# Fitting a minibinder to a Megasphaera nucleotidyltransferase

The target, a nucleotidyltransferase family protein from Megasphaera or possibly one domain of it: MGIIMTVYSIYEEPVQRVKDVVLQHFKERDVRVYLFGSWARGEQKMSSDIDIAIDSRDDISYEITLLRERLEESTIPRHVDVVDMHHAGAALCRRIREEGVLWKE

The starting design, an 81-residue minibinder: NVPMMSKEKLSLWLTLLARRVKRSGDPQLAREFRELAAQAWEARRNGDAERVSAVMHIIGEKVRLGMKAKRRRDRALGLAQ

A model of the two together, with the target as the first chain:
């Protein structure tokens, strides 16, 4: 019996809870949402931040501020770092688009 | 063509960021936040919607990076001890 990995076996319960919060927050907005960083690569440690990137044509800095606060007030036992791709450097954005796990389009 | 942010929205936004700055316990970040918040209000008073937007972006990034740096320092100290 080899290691059989399902999509949910690489998404720890905290990561799935983060996904649920983020997707609900942006439910009515036309944005792309990516998981990236160590969690996306399967290289996470116990203390690793969950890295989320938001790709929007519009300036949604206020909505991202609200999201960060909502995540902070949640019971999710992990720190979440939310990156606004609208204002991020091109190299980081390209890496996220190429290597990130797309959660919403 | 950046629309001017209402006083109510700017106030609420700065309040949310101030709560994060307070949680950081970082007096340098608090000083920088107060200076930038004053700049945002001044820009709004002057009718400069693009500058309000730019300043708010700068504040947001400084606070995010400050909170991230604090988490990294706390983890490194725990690992180094």
């Amino acid at each position: 019996m080899g290691i059989i990995m399902t999509v949910y076996s690489i998404y720890e319960e905290p990561v799935q809870r983060v996904k649920d919060v983020v997707l609900q927050h942006f439910k009515e907005r036309d944005v792309r949402v990516y998981l990236f960083g160590s969690w996306a690569r399967g290289e996470q440690k116990m203390s690793s931040d969950i890295d989320i990137a938001i790709d929007s044509r519009d300036d949604i800095s206020y909505e991202i501020t609200l999201l960060r606060e909502r995540l902070e007030e949640s019971t999710i036992p992990r720190h979440v770092d939310v990156v606004d791709m609208h204002h991020a450097g091109a190299a980081l954005c390209r890496r996220i688009r190429e290597e990130g796990v797309l959660w919403k389009e | 063509n950046v629309p001017m942010m209402s006083k109510e929205k700017l106030s609420l936004w700065l309040t949310l960021l101030a709560r994060r700055v307070k949680r950081s316990g970082d007096p340098q970040l608090a000083r920088e936040f107060r200076e930038l918040a004053a700049q945002a209000w001044e820009a709004r008073r002057n009718g400069d919607a693009e500058r309000v937007s730019a300043v708010m972006h700068i504040i947001g990034e400084k606070v995010r990076l400050g909170m991230k740096a604090k988490r990294r320092r706390d983890r490194a100290l725990g690992l180094a001890q």

Binder helix 1 lies along a target helix bearing Y62, T65, L66 and the acidic E69 and E73. Binder helix 3 reaches the target's R68, a strand carrying D81, and loops carrying D49, D59, H79 and H87.

Each variant is built on the best design so far, the incumbent, and compared with it. All structures and binding effects here are computed, not measured.

## The middle of helix 1

What does L16M do to a binder leucine that rests against target T65 and L66? Predicted binding is weaker, and the variant has no reliable placement on the target. Methionine is still hydrophobic, but its longer, more flexible chain may fit this spot less well.

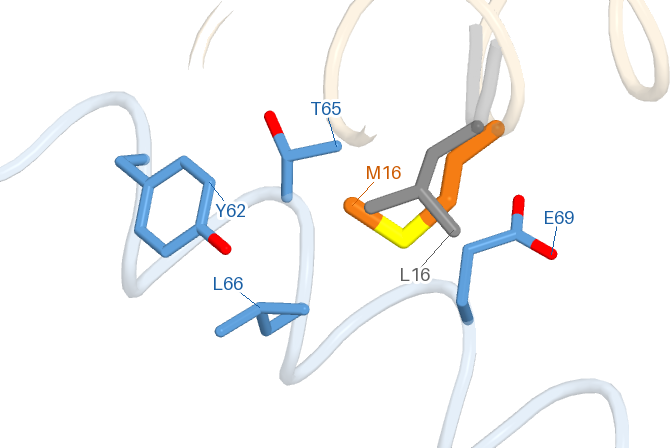
L16M beside target T65 and L66, with the old side chain gray, the new one orange and target residues blue. Only one of the repeated predictions is pictured each time, with dashes for its possible hydrogen bonds; some don't hold up in repeat predictions, and the text doesn't count them.

Can a polar side chain, through L16N, take over the same contacts with target T65 and L66? Predicted binding is much weaker. No dependable pose emerges, but a plausible cost is burying an amide that prefers water or hydrogen-bond partners.

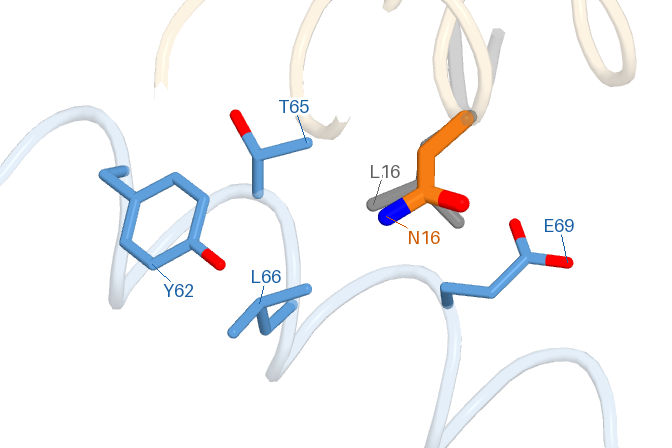
L16N near target Y62, T65, L66 and E69.

How does R20K fare, given that the arginine only grazes target R68, E69 and E72? Although the charge is preserved, predicted binding weakens sharply and the pose becomes uncertain. Such light contacts do not explain so large a loss.

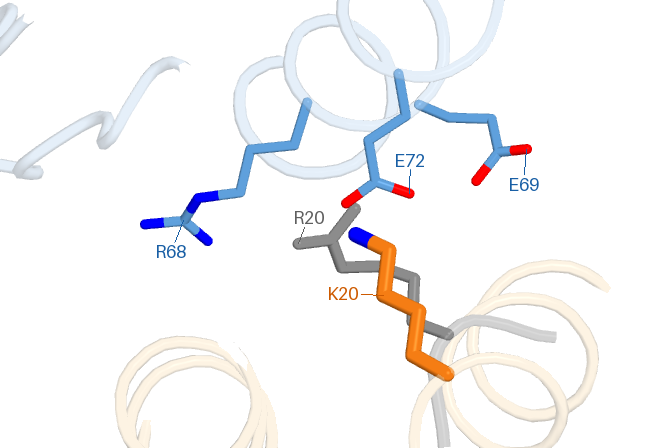
R20K with target R68, E69 and E72.

What if L16V shortens the side chain facing target T65 and L66? Predicted binding is stronger, and this variant becomes the incumbent. The valine sits against target T65 and E69, while binder R20 gains contact with target R68. A compact hydrophobic group may let the helices settle together better than leucine or methionine does, without asparagine's polarity.

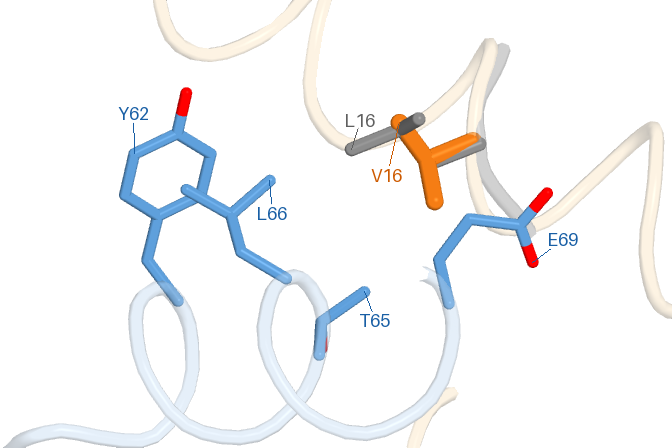
L16V among target Y62, T65, L66 and E69.

## Across both binder helices

In helix 3, binder R71 forms a salt bridge with target D49 and leans on H79. What follows from R71P? Predicted binding is far weaker, with no trustworthy pose. Proline cannot make that bridge and lacks the backbone hydrogen a helix uses, so it probably distorts the helix too.

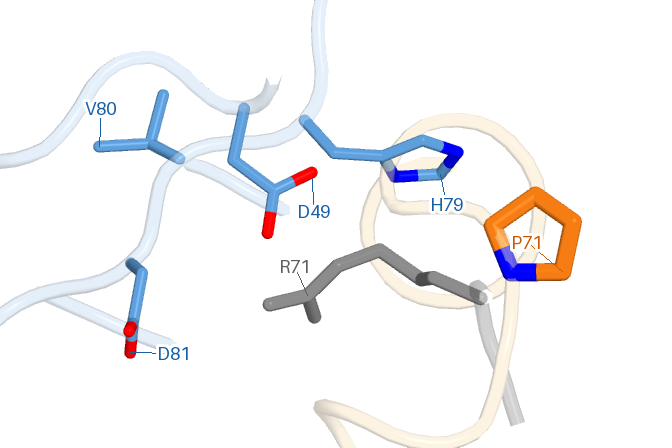
R71P overlaid on the earlier pose, near target D49, H79 and D81.

What happens when V16F replaces the valine touching target T65 and E69, and E61G removes a glutamate that brushes target R68? The pair greatly weakens predicted binding and leaves the placement unresolved. Phenylalanine may crowd the interface and glycine may loosen helix 3, but their effects cannot be separated.

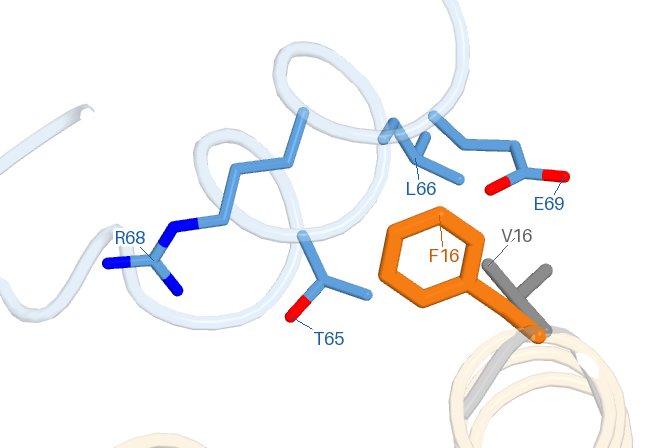
V16F overlaid on the earlier pose, beside target T65 and E69.

Binder R19 pairs with target E69, while binder R64 bridges to target D81 and lies against the like-charged R68. How do R19Q and R64Y work together? Predicted binding is much weaker.

Binder Q19 finds no lasting partner. Binder Y64 still touches target R68 and hydrogen-bonds to D81 and the V82 backbone. Elsewhere, binder R71 trades its bridge to target D49 for one to E72, and binder V16 loses target T65. Removing positive charges from opposite an acidic surface is a likely cause, though neither substitution is isolated.

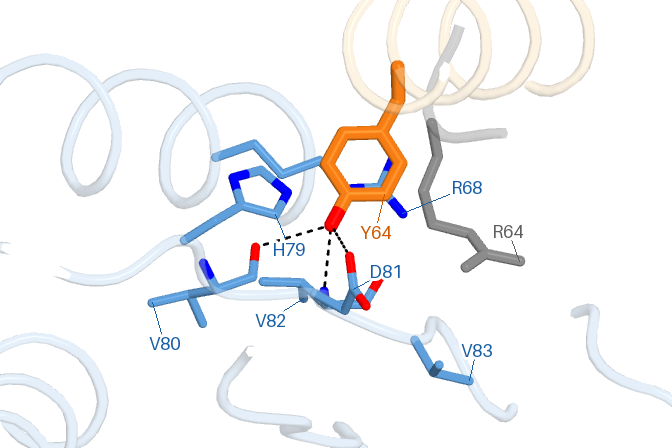
R64Y with target R68, D81 and V82.

Can asparagines, through R20N and H57N, stand in for an arginine that now touches target R68 and pairs with E69, and a histidine resting on target H87? Predicted binding falls steeply, and the complex cannot be modelled with confidence. Either shorter side chain may fail to reach its partners.

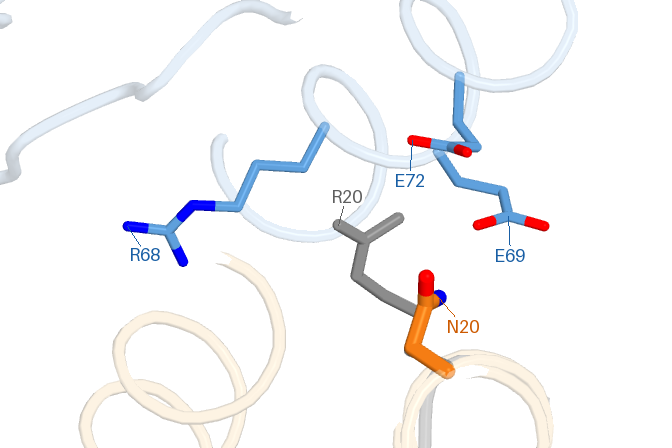
R20N overlaid on the earlier pose, near target R68, E69 and E72.

What about K9E with S53P, where the lysine lies against target Y62 and the serine hydrogen-bonds to target D59? The result is far weaker predicted binding and no settled pose. Glutamate adds negative charge near an acidic site, while proline removes a hydroxyl and may strain helix 3. Either could be responsible.

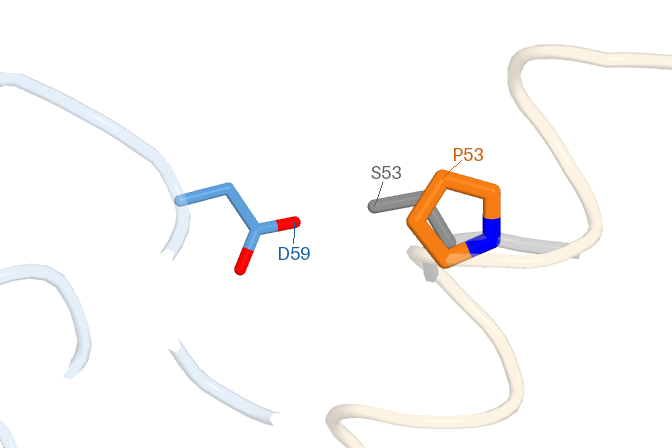
S53P overlaid on the earlier pose, beside target D59.

How does R71H affect the position that bridges to target D49 and touches H79? It strengthens predicted binding and joins V16 in the incumbent. The histidine gives up the bridge, stays against target H79 and hydrogen-bonds to E72. Its compact ring may suit this spot better than a long charged chain, while preserving a helix that proline would disturb.

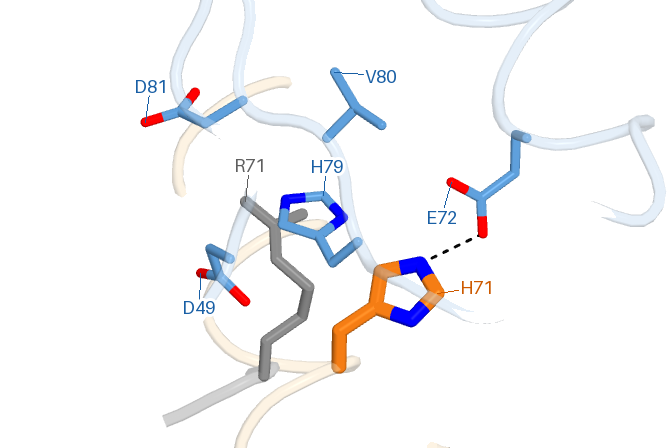
R71H with target D49, E72 and H79.

## Around target T65

Binder L17 also contacts target T65, so what does L17N do? Predicted binding is weaker. The asparagine only skims T65, binder W13 loses target S61, and binder R20 loses its bridge to target E69. New contacts, including a bridge from binder R23 to target E73, apparently do not compensate in this setting.

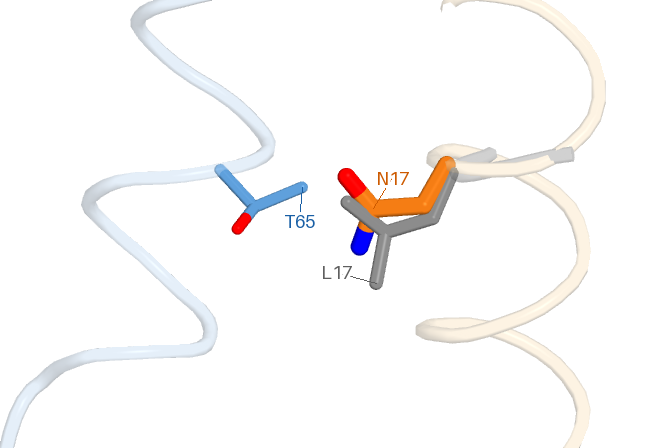
L17N next to target T65.

What if L17N, at that same T65 contact, comes with W13A, which removes a tryptophan covering target S61, Y62 and T65 and hydrogen-bonding to T65? Predicted binding is stronger, and both substitutions are carried forward.

The new side chains make only glancing contact. Binder R20 gains contact with target E72 and binder R75 with target S47, while their respective bridges to E69 and D49 disappear. Since L17N alone is unfavorable, the gain points to W13A, at least alongside N17. Removing the bulky ring may let helix 1 seat differently, but the contacts alone do not explain the improvement.

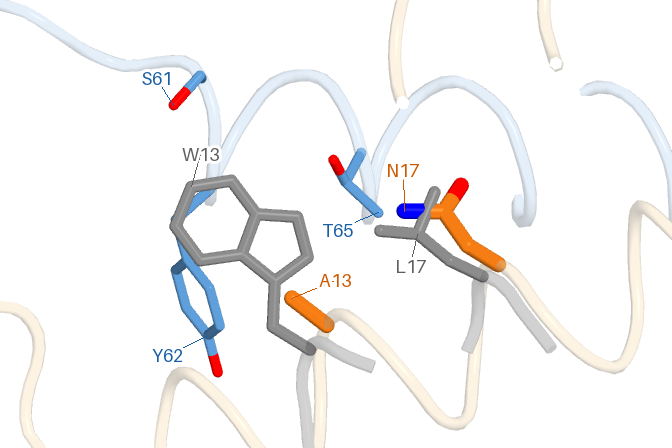
W13A and L17N with target S61, Y62 and T65.

Binder T15 has no consistent target contact, and binder G60 just reaches target R68. What comes of T15I with G60N? Together they weaken predicted binding. Binder N60 gains a hydrogen bond to target T65, but binder S53 loses its own to target D59. The added side chain may nudge helix 3, though T15I could also contribute.

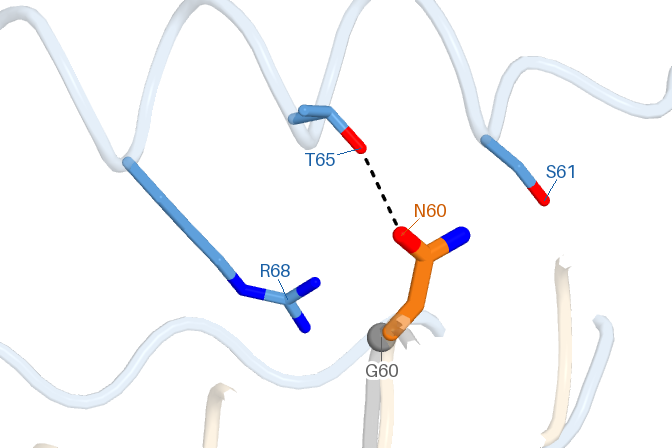
G60N near target S61, T65 and R68.

## Around target H79 and D81

Can lysine, through H71K, fill the role of the histidine resting on target H79? Predicted binding becomes much weaker. The lysine still touches H79, while binder R75 loses contact with target S47. These small shifts hardly account for the drop, but the result fits a preference for histidine's ring over a flexible cation.

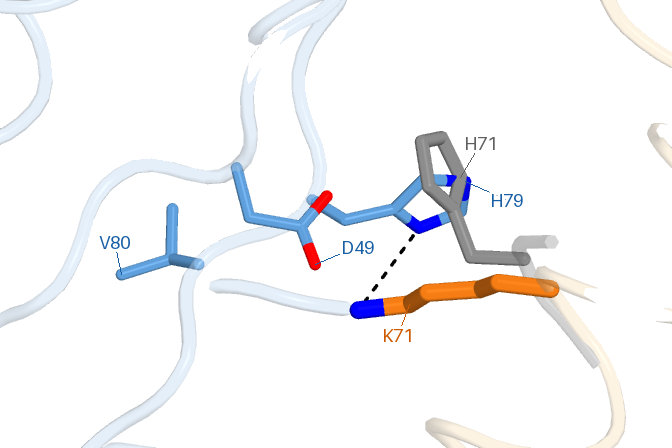
H71K beside target D49, H79 and V80.

Binder K68 forms salt bridges with target D49 and D81. How does K68Y compare? Its predicted binding is far weaker, and no convincing pose appears. A neutral tyrosine cannot balance those carboxylates, and its ring may be too bulky here.

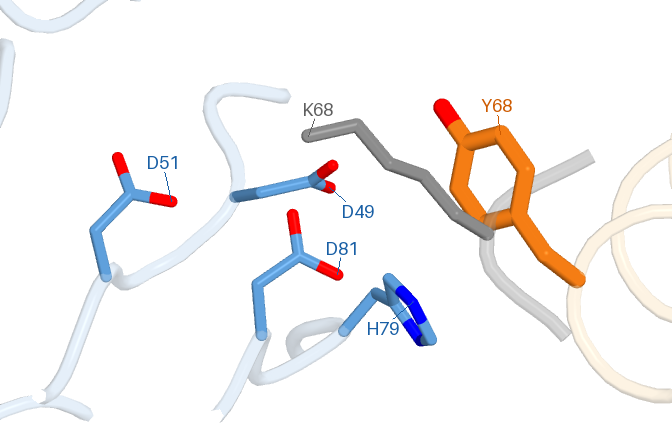
K68Y among target D49, D51, H79 and D81.

What results from A13R, at an alanine lightly touching target Y62 and T65, plus R64Q, at the arginine that lies against target R68 and bridges to D81? Predicted binding weakens greatly, leaving the binder's position in doubt. Restored bulk at 13 or lost charge at 64 could each explain it.

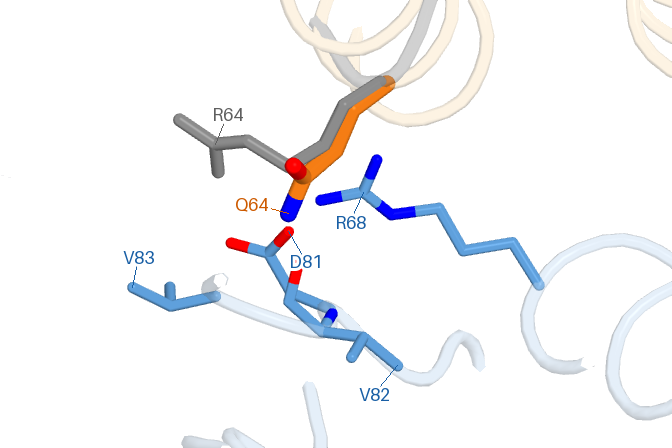
R64Q overlaid on the earlier pose, near target R68 and D81.

## The whole interface

The best design carries W13A, L16V, L17N and R71H: NVPMMSKEKLSLALTVNARRVKRSGDPQLAREFRELAAQAWEARRNGDAERVSAVMHIIGEKVRLGMKAKHRRDRALGLAQ

Its predicted binding is far stronger than the starting design's, and its interface is modelled with confidence.

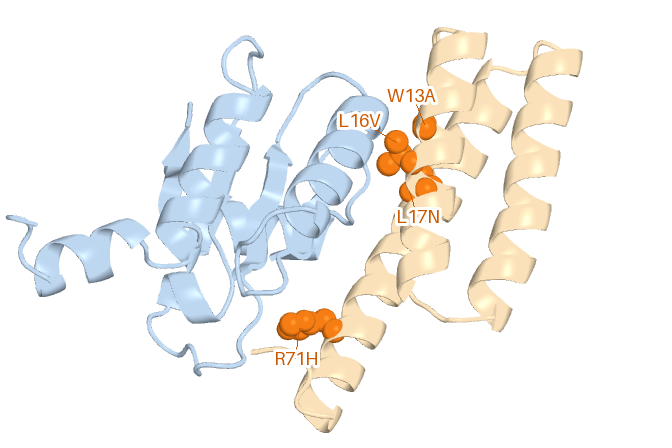
The final complex, with the target pale blue, the binder pale orange and side chains that differ from the start as orange spheres.

On binder helix 1, the predictions favor small side chains opposite target T65: valine at 16, and alanine at 13 paired with asparagine at 17. Binder K9 and L12 cover target Y62, while arginines at 19, 20 and 23 meet target E69 and E72. At 20, lysine's charge alone appears insufficient.

On helix 3, they favor K68 between target D49 and D81, and H71 against target H79. Binder R64, S53 and H57 hold target D81, D59 and H87 respectively, although these positions are changed only in paired substitutions.

The predictions argue against proline in helix 3, long or polar side chains at 16, and neutralizing the basic residues that face the target's acids.